# Substitutions in a minibinder against a salmonid fibronectin type-III domain protein

The target was a fibronectin type-III domain-containing protein from the Salmonidae, possibly represented here by just one domain. Its site lay mainly on β-strands, where nonpolar side chains and exposed backbone were flanked by charged residues.

Target sequence: MFPLFLPDPSRLRNMHCFPKSSSSISCSWTFPDSQWDSYTVEVRQQDSWELVYALRLARDSTLLNLENLQPHRRYSVAVRVASAGLSSPAVEENVVTMIDRE

Starting binder, a helical protein of 92 residues: DDNEFEATREEFLELRRLIRNDPEAGKRRFSEVADEMTEALEEGRASENAEVALIYLKDLVGEMLRRGIISEEEYAEYKEQLAYMAAMIALQ

In silico complex, binder last:
Amino acid sequence: MFPLFLPDPSRLRNMHCFPKSSSSISCSWTFPDSQWDSYTVEVRQQDSWELVYALRLARDSTLLNLENLQPHRRYSVAVRVASAGLSSPAVEENVVTMIDRE
Amino acid sequence: DDNEFEATREEFLELRRLIRNDPEAGKRRFSEVADEMTEALEEGRASENAEVALIYLKDLVGEMLRRGIISEEEYAEYKEQLAYMAAMIALQ
Repeated sequence: MFPLFLPDPSRLRNMHCFPKSSSSISCSWTFPDSQWDSYTVEVRQQDSWELVYALRLARDSTLLNLENLQPHRRYSVAVRVASAGLSSPAVEENVVTMIDRE
Repeated sequence: DDNEFEATREEFLELRRLIRNDPEAGKRRFSEVADEMTEALEEGRASENAEVALIYLKDLVGEMLRRGIISEEEYAEYKEQLAYMAAMIALQ
């Protein structure tokens, strides 16, 4: 297969992230409109831009659960669709974990 | 697989600490890791974590540039190597 004729995959649709707790975040999306094989995820603490997690998710994923995060911190969650060595533009969501009162 | 991803993360966080604490040793170690991964990919020995490892390597190159550890020319050279790795992963 010659990559010259393969477009980049389409980005995710309907991505939305919520804080689940003071240490966890959940994100969901719907399947892309184009062919895809998997997803890659980058999670960064927004203040420092520190990379906290890099992950690969299976083709049938529509949900991401992130654990072991710090309380009351803003995170950027960026998800790309991957297909045949090509990646979509990232879809990014910013989300703040809950305060830790317990 | 979760354990494998966590081990990959720990290896690159350790390298990040080295880059921050001893930039010359960190840069040298980064080059060794990048070269080892390039060689493995060329030999068809890519791990299932190769895409994730590449994300971490790209992050570390950016950090070395921001900290002034590498020049713009060196940055361009590393980016070329990382692009080559990405192409090799796609061919696996």

All structures and binding effects described here came from computation rather than measurement.

The starting binder's first and third helices met the target stretch from Glu50 to Arg56, and the third also reached target Thr40, Glu42 and Arg44. The fourth helix touched target Gly85, in a loop. Each mutant was made from the running best and compared with it. Residues are the binder's unless assigned to the target.

## p.Glu48Asp + p.Glu51Lys + p.Ala90Glu

The sequence containing these substitutions was predicted to bind far more loosely, and no reliable complex emerged. Glu51, in the third helix, had formed a salt bridge with target Arg56, so lysine probably turned attraction into repulsion. Loop residue Glu48 had only grazed that arginine, while Glu90 put a charge where alanine had rested against target Gly85. The starting design remained the running best.

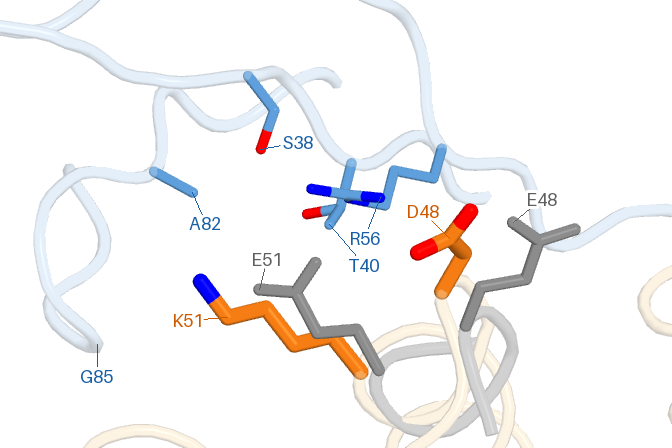
p.Glu51Lys and p.Glu48Asp, overlaid on the earlier pose near target Thr40 and Arg56, with old side chains gray, new ones orange and target residues blue. These views use one predicted model apiece and draw its polar contacts as dashes; only those that persist from model to model count as bonds in the text.

## p.Arg17Ala + p.Glu48Asp + p.Glu51Ile

When these went into the binder, predicted affinity rose. Ile51 gave up the salt bridge and packed against target Thr40 and Arg56, plausibly exploiting the nonpolar portions of both. Asp48 made a backbone hydrogen bond with target Arg56, while position 17 had no lasting contact before or after. Elsewhere, Phe12 settled against target Leu51, and Tyr56 against target Tyr53. The gain could not be assigned to one substitution, and all three were carried into the new running best.

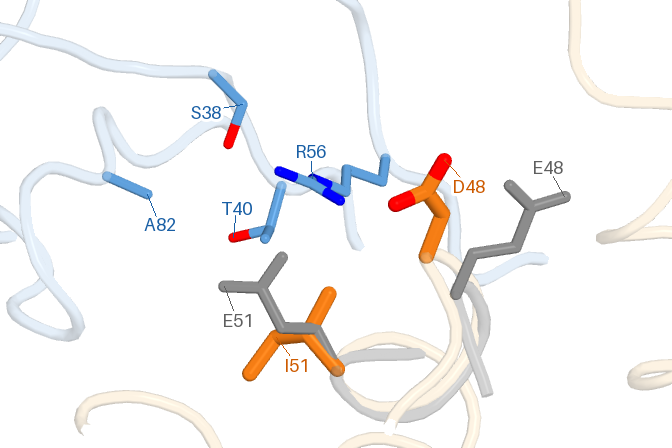
p.Glu51Ile and p.Glu48Asp beside target Ser38, Thr40 and Arg56.

## p.Arg9Met + p.Phe12Ala + p.Asp59Leu

This change made the predicted hold far looser, leaving no dependable pose. In the first helix, Arg9 had hydrogen-bonded to the backbone of target Val52 and lain against target Tyr53, while Phe12 had covered target Leu51. Asp59, in the third helix, had touched that leucine and paired with target Arg44. The replacements could supply neither the polar bonds nor the aromatic bulk, and were dropped.

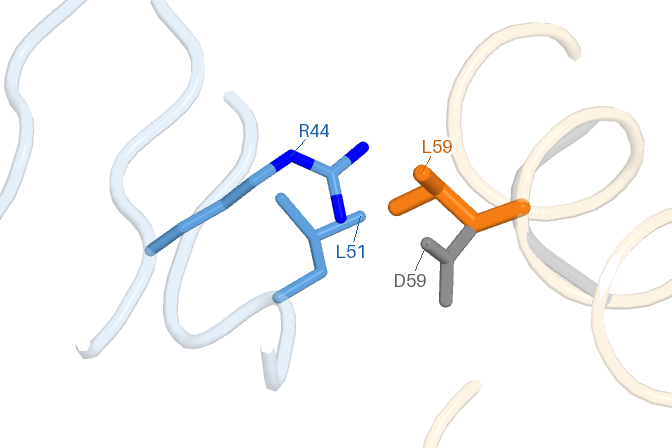
p.Asp59Leu, overlaid on the earlier pose near target Arg44 and Leu51.

## p.Arg20Leu + p.Ile51Lys + p.Leu91Phe

Introducing this set brought a steep decline in predicted binding, with no credible complex. Leucine could not maintain the salt bridge from Arg20 to target Glu50, and lysine again placed a positive charge where position 51 faced target Arg56. Either could have been costly, whereas Leu91 had held no stable contact. The running best stood.

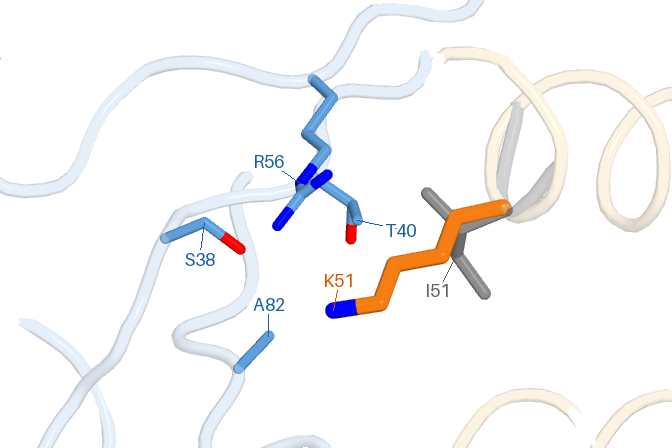
p.Ile51Lys, overlaid on the earlier pose near target Thr40 and Arg56.

## p.Asp1Glu + p.Phe5Leu + p.Ile55Leu

The sequence containing these was predicted to bind about as tightly as the running best, which it did not displace. Phe5 had by now packed against target Leu55, which the smaller Leu5 only brushed. Leucine at position 55 kept target Thr40 and Ala54 but lost Glu42, and residue 1 stayed clear. Together, these modest changes in shape appeared tolerable.

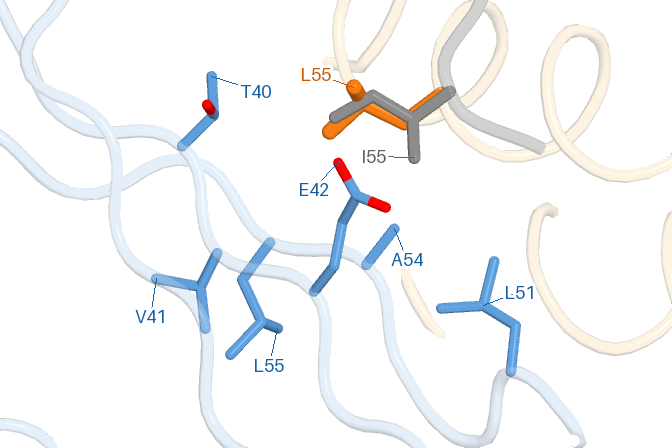
p.Ile55Leu among target Thr40, Glu42 and Ala54.

## p.Asp48Glu + p.Ile55Val + p.Leu91Val

With these in the binder, predicted affinity fell sharply. Glu48 lost the backbone hydrogen bond with target Arg56, and Tyr56 parted from target Tyr53. Val55 still met target Glu42 and Ala54 but no longer Thr40, which both isoleucine and leucine had reached, so valine may have been too short. Position 91 remained outside the interface. Nothing was retained.

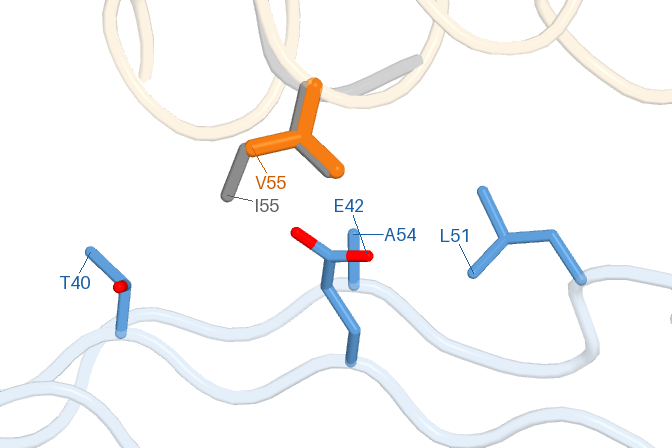
p.Ile55Val beside target Thr40, Glu42 and Ala54.

## p.Ile51Val + p.Val52Phe + p.Tyr56Gly

The modelled hold after this change was much looser, and the mutant, lacking a reliable placement, was set aside. Val52 had fitted against target Ala54, Leu55 and Arg56, where phenylalanine may have been too large. Glycine, a poor helix former, removed the Tyr56 side chain, which had spanned target Leu51, Tyr53 and Ala54 and hydrogen-bonded to the alanine's backbone. Val51 also offered less packing surface than isoleucine.

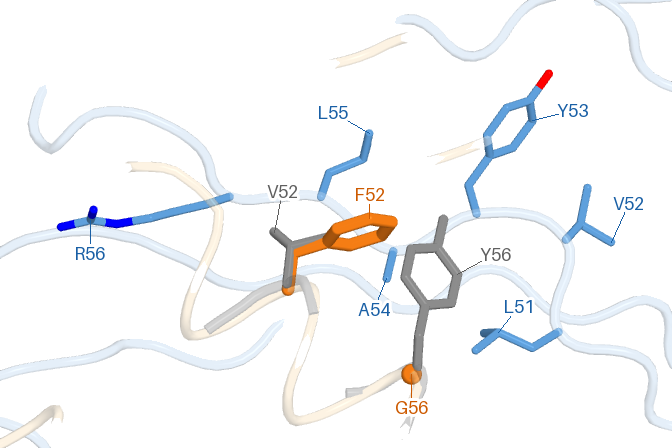
p.Val52Phe and p.Tyr56Gly, overlaid on the earlier pose along target Leu51 to Arg56.

## p.Asp2Leu + p.Phe5Leu + p.Arg9Ala

Introducing these produced a large decline in expected binding and no convincing pose. Asp2 had made no persistent contact, and Leu5 had been tolerated in an earlier mutant. Suspicion therefore fell on Ala9, which could neither donate a hydrogen bond to target Val52 through its side chain nor easily reach target Tyr53. The running best was kept.

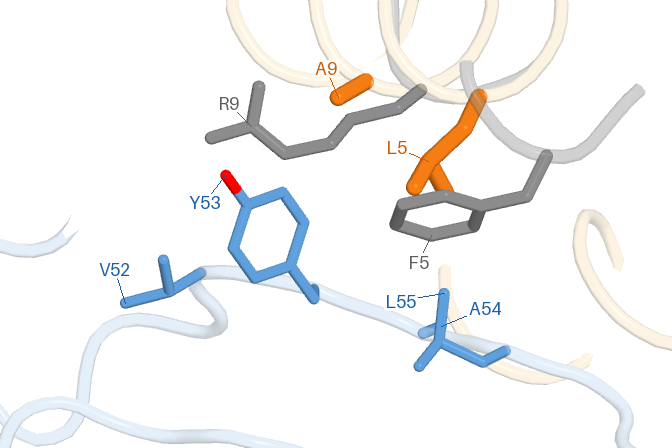
p.Phe5Leu and p.Arg9Ala near target Val52, Tyr53 and Leu55.

## p.Asp1Gly + p.Phe12Tyr + p.Arg16Lys

The sequence containing this trio was predicted to bind more loosely and was discarded. Lys16 preserved arginine's salt bridge with target Glu50 but not its hydrogen bond to the backbone of target Leu51. Arginine's branched guanidinium group probably served both partners more easily than a single amine could. Tyr12 scarcely reached target Leu51, Tyr56 lost target Tyr53, and residue 1 remained uninvolved.

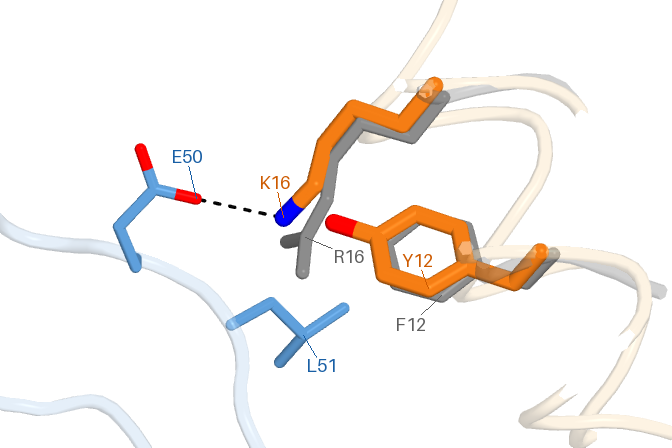
p.Arg16Lys and p.Phe12Tyr beside target Glu50 and Leu51.

## p.Arg9Val + p.Arg16Asn + p.Leu91Thr

When the binder received these, predicted affinity dropped steeply and no trustworthy complex formed. Both arginines had bonded to the target's backbone, at Val52 and Leu51. Valine had no side-chain donor, and asparagine was short and lacked the charge to pair with target Glu50. These losses seemed likelier causes than the change at noncontacting position 91. None was kept.

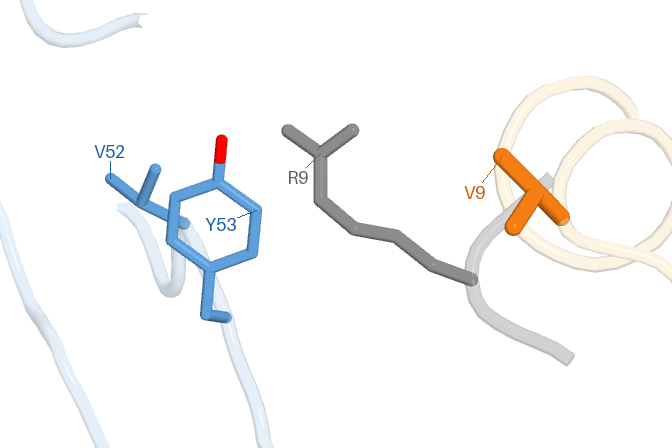
p.Arg9Val, overlaid on the earlier pose near target Val52 and Tyr53.

## p.Arg9Ile + p.Val52Tyr + p.Asp59Leu

This change left the computed hold far looser, without a settled pose. Ile9 could not bond to target Val52 as arginine had, and Leu59 could not pair with target Arg44. Tyr52 put a large ring where valine had nestled against target Ala54, Leu55 and Arg56. Any of the three might have sufficed, and the running best continued.

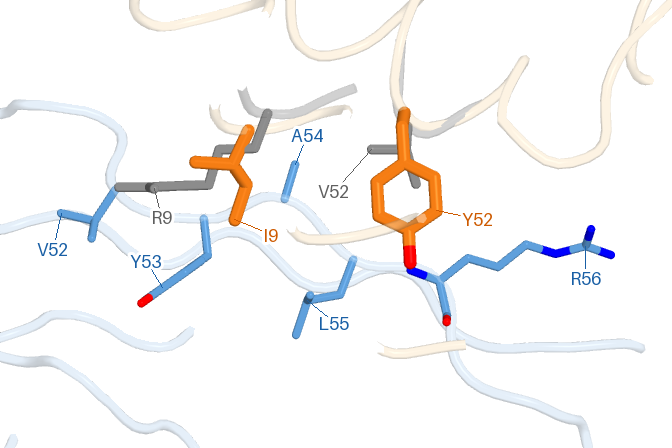
p.Val52Tyr and p.Arg9Ile, overlaid on the earlier pose along target Val52 to Arg56.

## p.Asp2Ala + p.Arg20Ile + p.Ala90Val

Introducing these gave a large decline in predicted binding, so they were not adopted. Val90 still touched target Gly85 and residue 2 stayed free, but Ile20 lost the salt bridge with target Glu50. Phe12 and Arg16 also lost their respective packing and hydrogen bond with target Leu51, and Tyr56 left target Tyr53. Arg20 may thus have steadied its neighbours along the first helix.

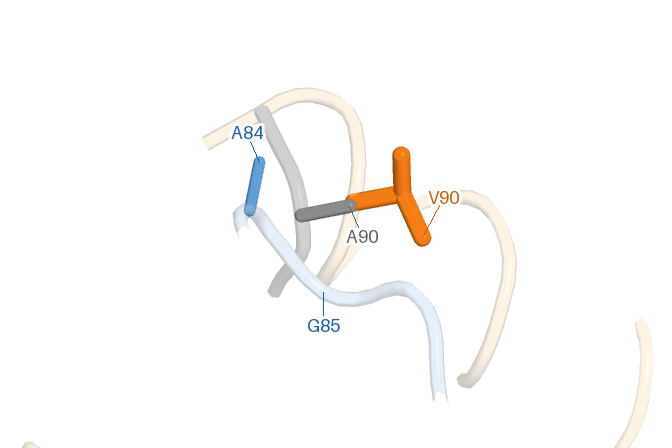
p.Ala90Val beside target Ala84 and Gly85.

## p.Phe12Tyr + p.Asp48Val + p.Asp59Glu

The sequence containing these was expected to bind more loosely and went no further. Glu59 reproduced aspartate's contacts with target Arg44 and Leu51, but Val48 lost touch with target Arg56. Tyr12 again only skimmed target Leu51, perhaps because its hydroxyl suited that nonpolar surface poorly. Arg16 lost its backbone bond to the same leucine, and Tyr56 lost target Tyr53.

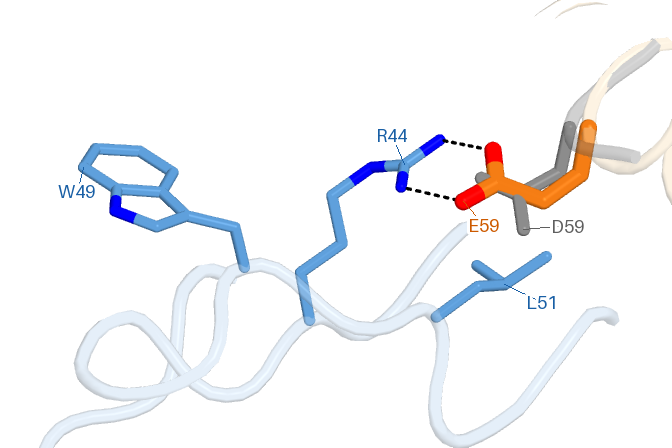
p.Asp59Glu near target Arg44, Trp49 and Leu51.

## p.Val52Leu + p.Tyr56Asp + p.Leu91Tyr

With this set in place, predicted affinity fell greatly and the binder found no reliable pose. Asp56 offered a short, charged side chain to target Leu51, Tyr53 and Ala54, probably a poor substitute for an aromatic ring. Leu52 may also have crowded the space that valine had filled, while position 91 had lacked a steady partner. The running best was unchanged.

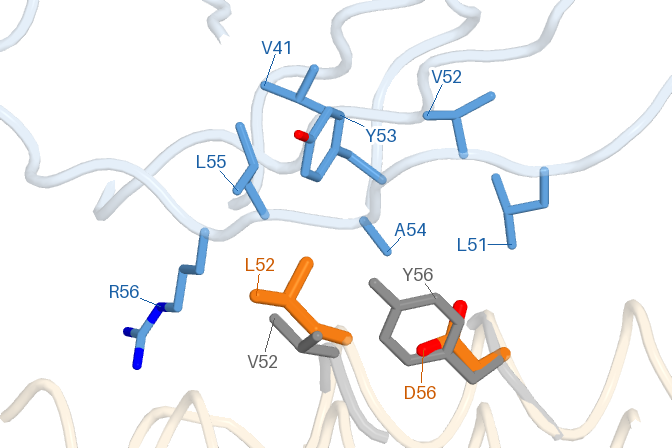
p.Tyr56Asp and p.Val52Leu, overlaid on the earlier pose along target Leu51 to Arg56.

## p.Phe5Gln + p.Leu13Phe + p.Gly62Arg

This change made the predicted hold tighter. Gln5 exchanged packing on target Leu55 for a hydrogen bond to the backbone of target Arg56, a role suited to its amide. Positions 13 and 62 had made no steady contact. Phe13 now lightly touched target Leu51 and Val52, while Arg62 approached the like-charged target Arg44, a contact that did not explain the gain. The new hydrogen bond was a plausible but unisolated cause, and all three entered the running best.

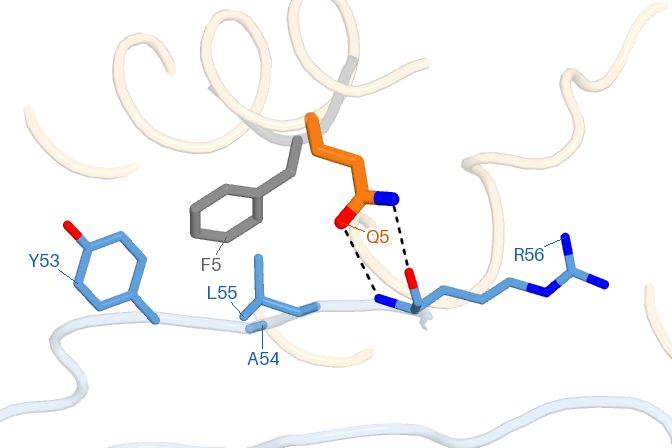
p.Phe5Gln beside target Ala54, Leu55 and Arg56.

## p.Phe12Asp + p.Arg16Lys + p.Asp48Tyr

Introducing these led to a severe decline in modelled binding, with no dependable complex. Asp12 replaced the ring on target Leu51 with a carboxylate, probably unwelcome both there and near target Glu50. Lys16 had previously missed arginine's backbone bond. Asp48 had by then only grazed target Arg56, leaving the effect of tyrosine unclear. The mutant was dropped.

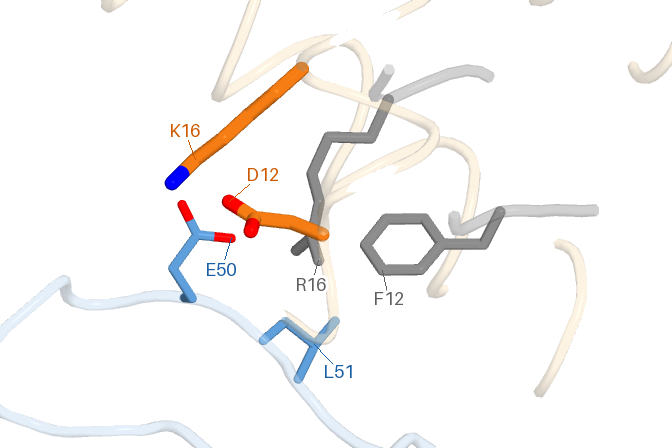
p.Arg16Lys and p.Phe12Asp, overlaid on the earlier pose near target Glu50 and Leu51.

## p.Gln5Phe + p.Asp48Glu + p.Ile51Glu

The sequence containing these three reversions was predicted to bind much more loosely and was not kept. Phe5 returned to target Leu55, giving up the backbone bond to target Arg56. Glu51 restored the salt bridge with that arginine, but Glu48 made no lasting contact and Tyr56 lost target Tyr53. The ion pair apparently could not compensate for the lost packing and hydrogen bond.

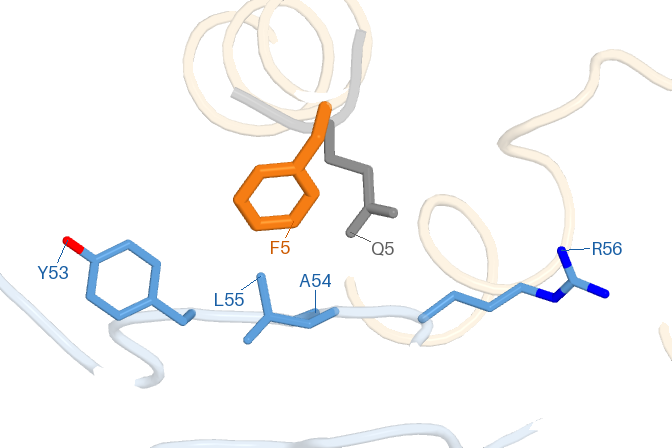
p.Gln5Phe near target Ala54, Leu55 and Arg56.

## p.Glu14Lys + p.Ala83Glu + p.Met85Ile

When these went into the binder, predicted affinity held roughly level. None of the positions, one in the first helix and two in the fourth, engaged the target steadily before or after, which probably explained why even a charge reversal was tolerated. The running best stayed in place.

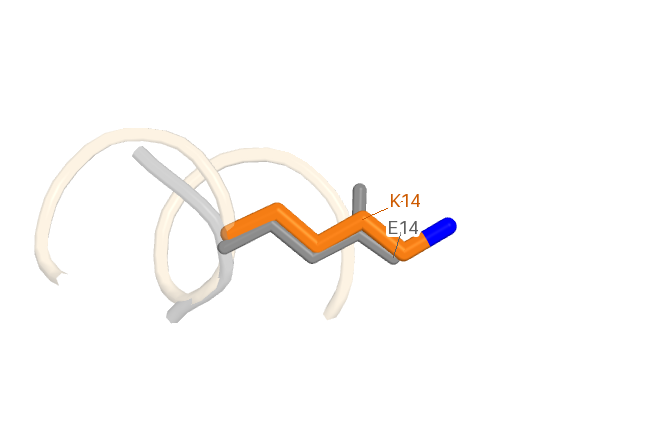
p.Glu14Lys, with no target residue near enough to be drawn.

## p.Arg9Glu + p.Val52Ile + p.Tyr56Phe

This change left the predicted hold far looser and was not adopted. Glu9 lost the backbone bond to target Val52 and made only glancing contacts. Phe56 kept target Leu51 and Ala54 but lost Tyr53 and, lacking a hydroxyl, the bond to the Ala54 backbone. Ile52 retained valine's partners, although Ile51 lost target Arg56. The missing hydrogen bonds seemed the likeliest cause.

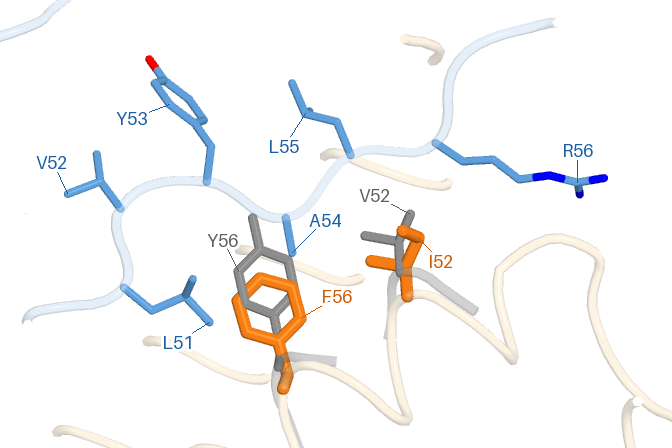
p.Val52Ile and p.Tyr56Phe along target Leu51 to Arg56.

## The resulting design and the target's preferences

The best design overall carried p.Phe5Gln + p.Leu13Phe + p.Arg17Ala + p.Glu48Asp + p.Glu51Ile + p.Gly62Arg. It was predicted to bind far better than the start, through a confidently modelled interface.

Final sequence: DDNEQEATREEFFELRALIRNDPEAGKRRFSEVADEMTEALEEGRASDNAIVALIYLKDLVREMLRRGIISEEEYAEYKEQLAYMAAMIALQ

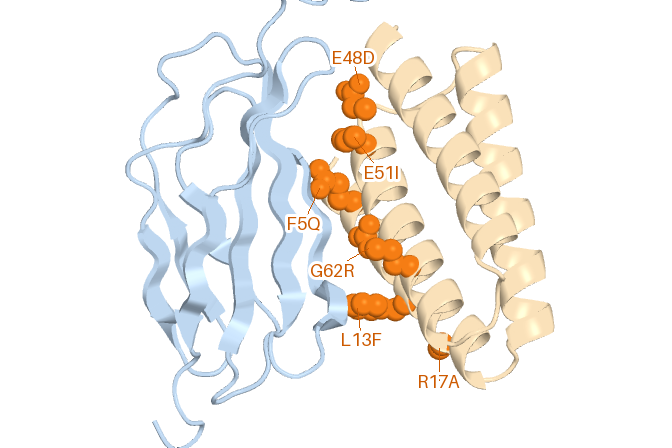
The whole final complex, with the target pale blue, the binder pale orange and side chains differing from the start as orange spheres.

Although substitutions were never tested singly, the predictions favored side chains that hydrogen-bonded to the target's exposed backbone: Gln5 to target Arg56, Arg9 to target Val52, Arg16 to target Leu51 and Tyr56 to target Ala54. They also favored close nonpolar packing, with Phe12 on target Leu51, Ile51 on target Thr40 and Arg56, compact Val52 on target Ala54 to Arg56, and isoleucine or leucine at 55 reaching target Thr40. Packing of Tyr56 on target Tyr53 repeatedly accompanied the better predictions.

Around this core, the predictions favored Arg16 and Arg20 facing target Glu50, an acid at 59 facing target Arg44 and, less certainly, aspartate at 48. They disfavored mutants with a charge at 51, an aromatic ring at 52, a polar group at 12, or any of the tested replacements for Arg9, Arg16, Arg20 and Tyr56.